# Fitting a nanobody to the helices and loops of an ester cyclase

This site on an ester cyclase sets two chemical tasks. Its helices display nonpolar side chains that a binder can bury, while the neighboring loops expose backbone groups that need hydrogen-bond partners once water is displaced.

Target sequence: MATATEKNAALLRTAYQRLQSGDLDACVELLTENFIANVPGTPDPLHGREIWRLGAQAMLEGFPDLQVDVEDMFSVHDKVAVRVHFRGTHQGTFQGVAATHRPVGFRSIELYRIEGDRIAEEWVAPDLMSLMQQISPPSGP

Starting nanobody: QLQLVESGGGLVQAGGSMRLSCAASRNFTFPGAGWHRQAPGKQRELVAKIIVGRTDYADSVKGRFTISRDNTKNTVYLQMNSLKVEDTAVYYCAARAIFTGQEYWGQGTQVTVSS

All structures and binding changes here are computed predictions, not measurements. Each mutant is made from the best design so far, called the template, and compared with it. Changes are always in the nanobody, whose binding loops are CDR1, CDR2 and CDR3.

## 1. P31W + F99I

With P31W + F99I, predicted binding goes down sharply. In the template, P31 in CDR1 rests on target L46, and F99 in CDR3 fills a pocket lined by target G55, A58, M59, F94, Q95 and L128. The mutant cannot be placed reliably, so its contacts are unknown. Tryptophan may crowd its site, or isoleucine may underfill the pocket, but the pair cannot be separated.

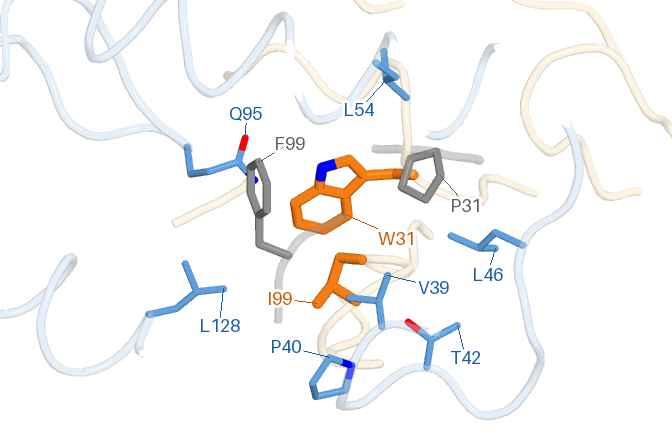
P31W + F99I is laid onto the template's pose near target L46, L54, Q95 and L128, with old side chains gray, new ones orange and target residues blue. Only one of the repeated predictions is pictured each time, with dashes for its possible hydrogen bonds; some don't hold up in repeat predictions, and the text doesn't count them.

## 2. F28R + F99M

The predicted outcome of F28R + F99M is a large loss of binding. F28 in CDR1 lies against target Q95 and G96 in the template, and no dependable pose emerges for the mutant. One aromatic ring gives way to a charged chain and the other to a flexible nonpolar one, and either change could be responsible.

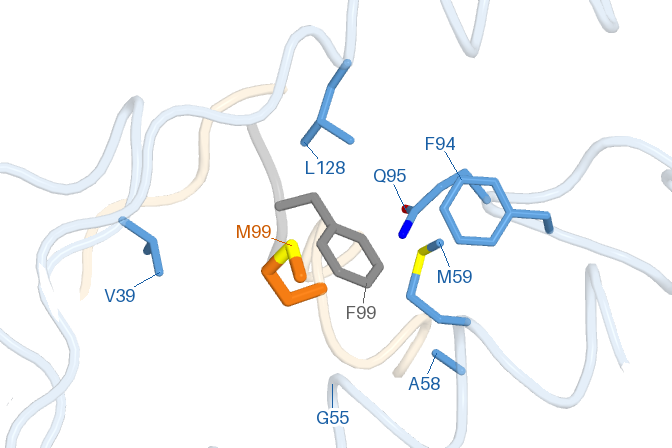
F99M is shown among target G55, A58, M59, F94, Q95 and L128.

## 3. F28H

Against the template, F28H is predicted to bind far worse. Its pose is uncertain, leaving no clear replacement for the packing on target Q95 and G96. Histidine keeps a flat ring but is smaller and more polar, which suggests that a ring alone is not enough here.

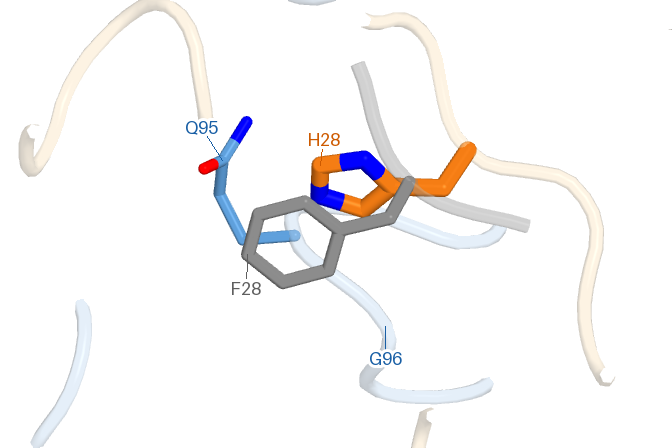
F28H is shown beside target Q95 and G96.

## 4. R96L

With R96L, modelled binding falls steeply. R96 in CDR3 lies along target loop residues T42 and P43, whereas the leucine mutant finds no convincing placement. Leucine offers nonpolar surface, so the missing feature may be arginine's reach or its charged, hydrogen-bonding tip.

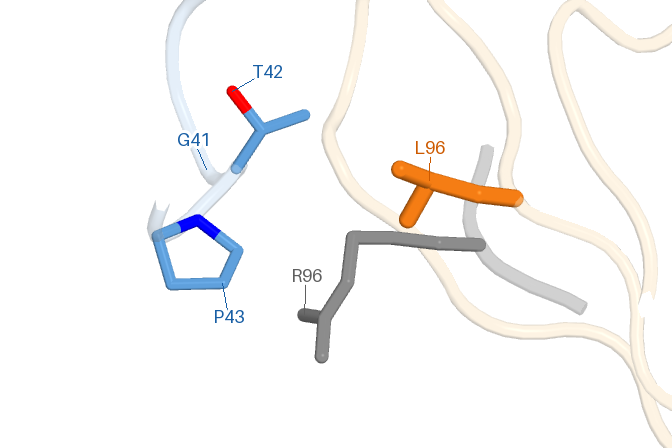
R96L is shown beside target G41, T42 and P43.

## 5. F28N

The computed outcome of F28N is a large loss of binding. A small amide replaces the ring that covers target Q95 and G96, and the pose becomes unreliable. Together with F28H, this suggests that the starting arrangement depends on a broad nonpolar face at binder position 28.

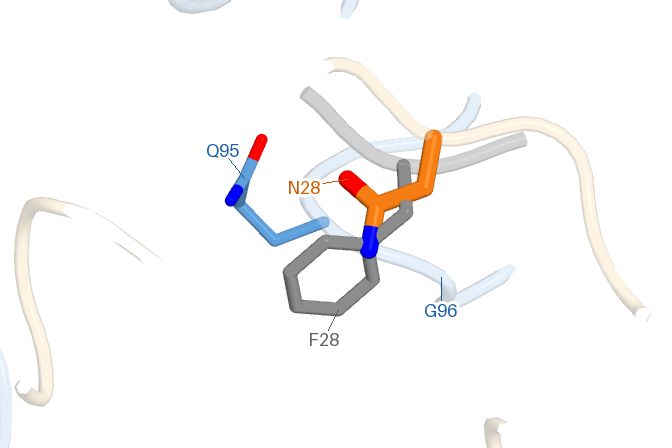
F28N is laid onto the template's pose beside target Q95 and G96.

## 6. R26L + F99V

Compared with the template, R26L + F99V is predicted to bind worse. Leucine cannot make the side-chain hydrogen bond that R26 in CDR1 donates to the backbone of target G96. Valine offers the target pocket much less surface than F99. Without a trustworthy pose, and with both changes made together, the cause remains open.

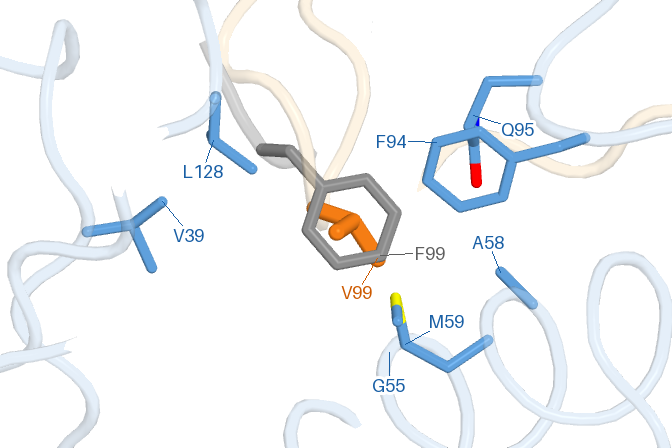
F99V is shown among target G55, A58, M59, F94, Q95 and L128.

## 7. R96G

With R96G, predicted binding drops sharply. The side chain that meets target T42 and P43 is gone, and no clear pose remains. Glycine also frees the backbone, so a looser CDR3 may add to the cost.

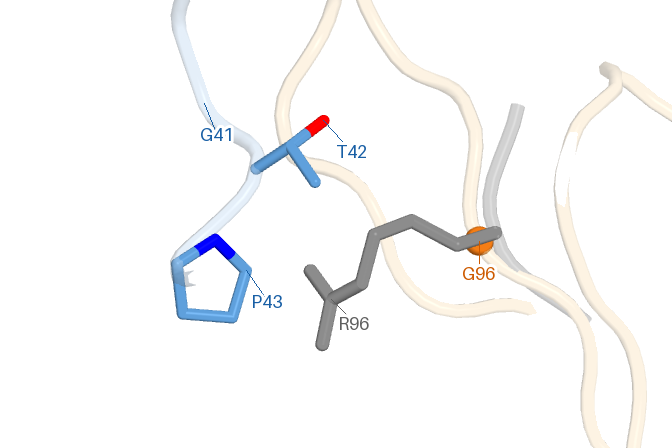
R96G is laid onto the template's pose near target G41, T42 and P43.

## 8. R96V

The expected outcome of R96V is a loss of binding, though a milder one than with leucine or glycine. Short, branched valine replaces the arginine against target T42 and P43, and the placement is again uncertain. All these replacements point to a need for length or polarity, but the contacts do not explain why valine costs less.

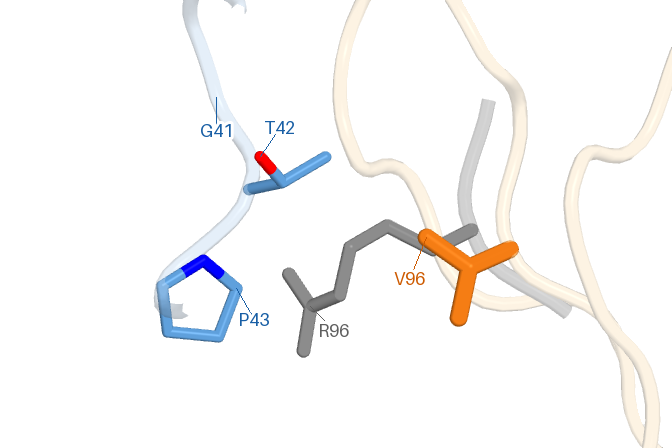
R96V is shown beside target G41, T42 and P43.

## 9. R26S

Set against the template, R26S is about equivalent in predicted binding. The hydrogen bond to the backbone of target G96 disappears, and S26 makes no lasting contact. That bond therefore seems to add little, perhaps because water can replace it. The starting design remains the template.

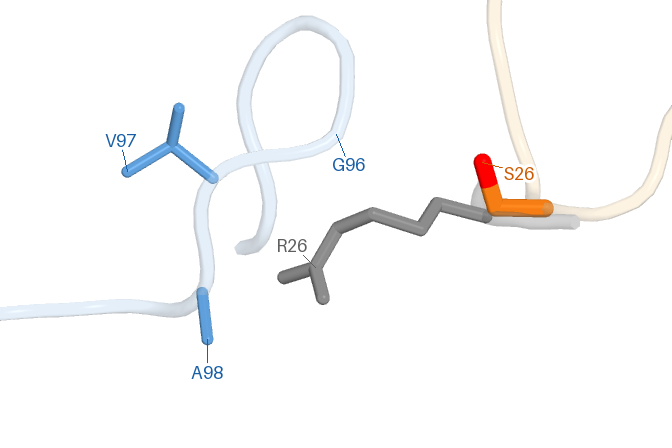
R26S is shown near target G96, V97 and A98.

## 10. I98L

With I98L, computed binding goes down steeply. I98 in CDR3 leans on target helix residue L54, while the mutant has no well-defined pose. These side chains are isomers, so shape is the likely issue: isoleucine branches next to the backbone and may help set the loop's conformation.

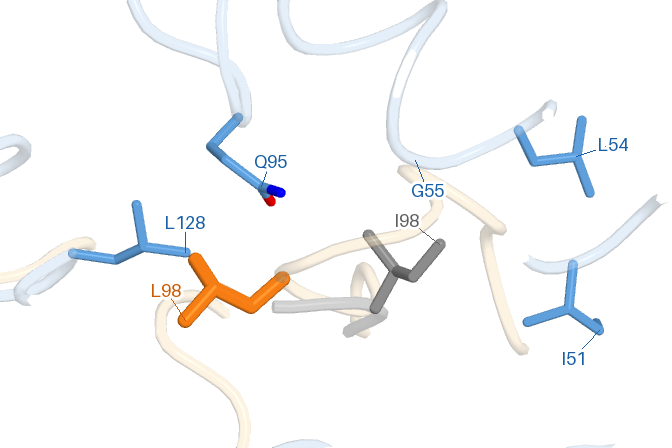
I98L is shown near target I51, L54, G55, Q95 and L128.

## 11. P31L + G53D

The predicted outcome of P31L + G53D is a gain in binding. L31 keeps proline's contact with target L46 and also reaches target I51. In CDR2, G53 has no stable contact, and D53 only grazes target E50. Binder F28 loses its packing on target G96, as does binder R96 on target T42 and P43.

Wider nonpolar coverage by leucine is a plausible cause, since aspartate next to glutamate offers no obvious attraction, but neither change is tested alone. Both enter the template.

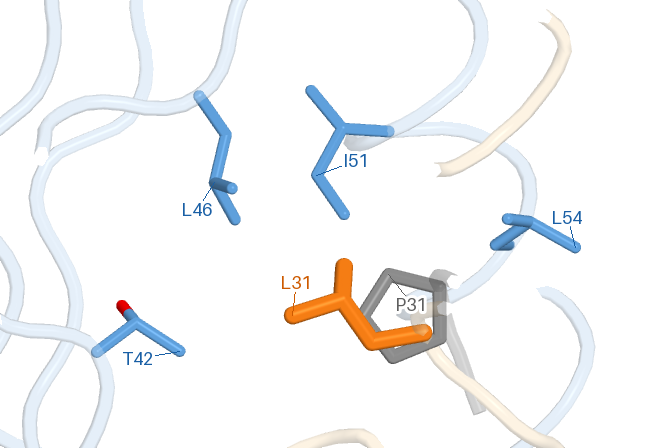
P31L is shown among target T42, L46, I51 and L54.

## 12. V52F

Relative to the new template, V52F is predicted to bind worse. F52 in CDR2 meets target E50 and I51 just as valine does, while binder L31 loses its contact with target I51. The ring gains no new partner and may crowd a useful neighbor away.

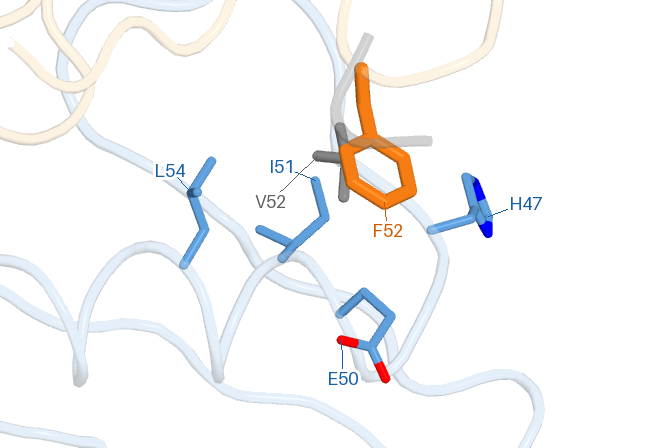
V52F is shown near target H47, E50, I51 and L54.

## 13. F99S

With F99S, modelled binding falls sharply. Small, polar serine replaces the ring enclosed by target A58, M59, F94, L128 and their neighbors, and no reliable pose is found. Made alone, this change supports the inference that the pocket needs a large nonpolar occupant. The paired changes to isoleucine, methionine and valine are consistent with a preference for phenylalanine, without proving it.

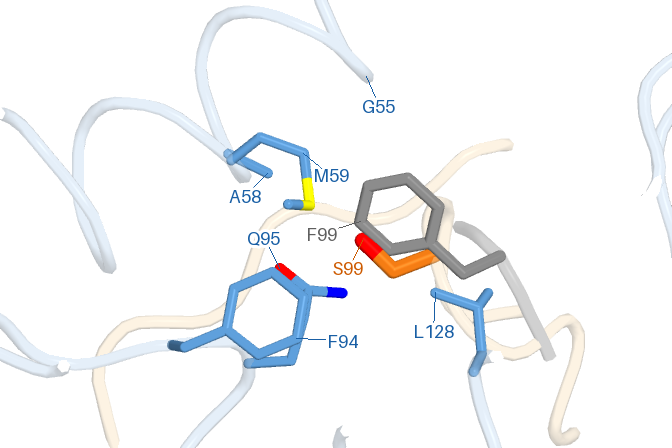
F99S is shown among target G55, A58, M59, F94, Q95 and L128.

## 14. R26L + L31M

The computed outcome of R26L + L31M is a gain in binding, and the pose shifts. Where R26 touches and hydrogen-bonds to target G96, L26 rests on target T93 and A98, whose methyl groups suit leucine. Binder position 31 leaves target L46 and I51 for Q95.

The backbone hydrogen bond with target G96 passes from binder N27 to framework residue L2, which also packs there, and N27 now meets target E61. Binder F28 lets go of target Q95, and binder T29 of target A58. The benefit may come from this whole rearrangement, so neither change earns sole credit. Both are carried forward.

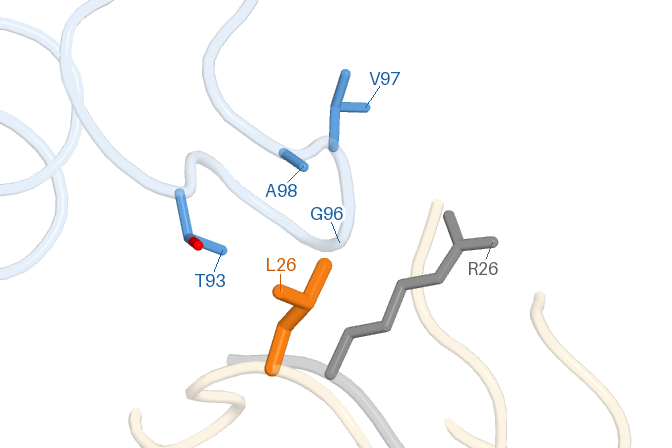
R26L is shown beside target T93, G96, V97 and A98.

## 15. V52G

Against this template, V52G is predicted to bind better. V52 sits on target I51 and L54, whereas G52 only brushes L54. Elsewhere, binder F30 trades target G55 for Q57 and E61, and binder M31 adds target G96. Backbone hydrogen bonds from binder I98 to target G41 and from binder F99 to target Q95 are lost.

Removing bulk may let CDR1 settle more favorably against the target, a reading that also fits V52F. G52 joins the template.

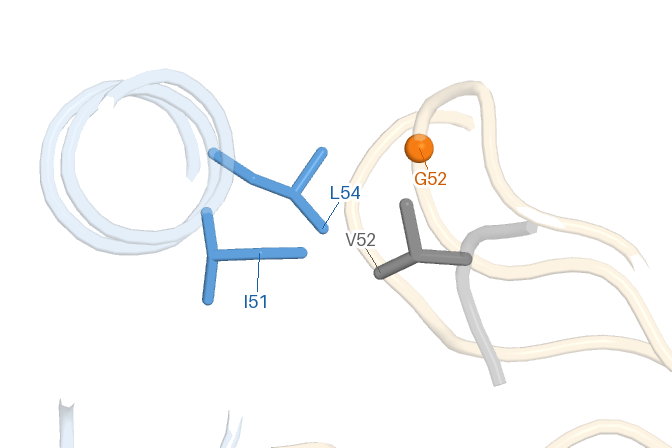
V52G is shown beside target I51 and L54.

## 16. M31L + I98W

With M31L + I98W, predicted binding goes down sharply, and the pose moves. Binder position 31 leaves target Q95 and G96 and returns to L46 and I51. I98 makes a backbone hydrogen bond to target Q95, whereas W98 presses on target G55, A58, M59, F94 and Q95, a surface that binder F99 covers in the template.

Binder F28 and T29 recover earlier contacts, but L2 loses target G96 and L26 loses target T93. Tryptophan may compete for the pocket, or leucine may draw CDR1 back toward its former position. Neither change is kept.

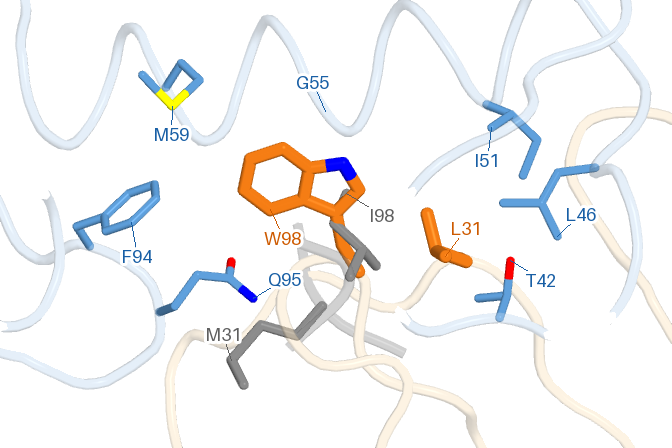
M31L + I98W is shown near target L46, I51, G55, M59, F94 and Q95.

## The resulting design

The best design is mutant 15, which carries R26L + P31M + V52G + G53D relative to the start and is predicted to bind far better, with a confidently modelled interface.

Final sequence: QLQLVESGGGLVQAGGSMRLSCAASLNFTFMGAGWHRQAPGKQRELVAKIIGDRTDYADSVKGRFTISRDNTKNTVYLQMNSLKVEDTAVYYCAARAIFTGQEYWGQGTQVTVSS

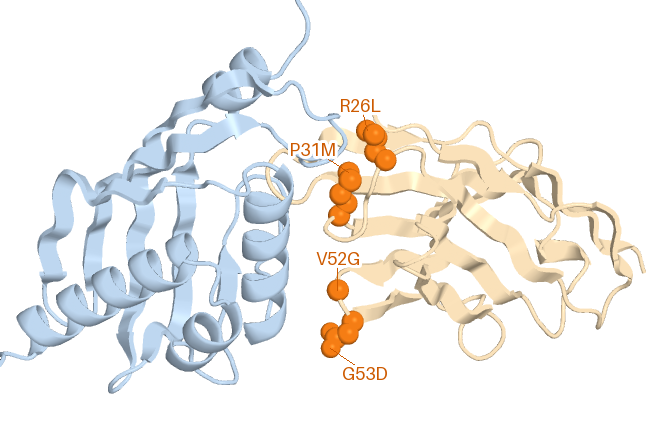
The whole complex is shown with the target pale blue, the binder pale orange and the side chains that differ from the start as orange spheres.

## What this target wants from a binder

The predictions favor phenylalanine at binder position 99, in the pocket around target M59, F94 and L128, with isoleucine beside it at 98. Binder T100 extends this patch to target M132. Arginine is preferred at binder position 96, where it ends up hydrogen-bonded to the backbone of target G41.

They also favor a broad grip on the target loop around Q95 and G96, with hydrogen bonds from binder L2, F30, I98 and Y104. Nonpolar L26 and M31, supported only as a pair, pack along that loop, while binder F30 and N27 meet the target helix near E61. Binder position 52 does best with glycine.

The changes to avoid, by these predictions, are a small polar residue at binder position 99, altered branching at 98, aliphatic residues or glycine at 96, and aromatic bulk at 52. Polar replacements for binder F28 are also disfavored in the starting pose, although that residue no longer contacts the target in the final one.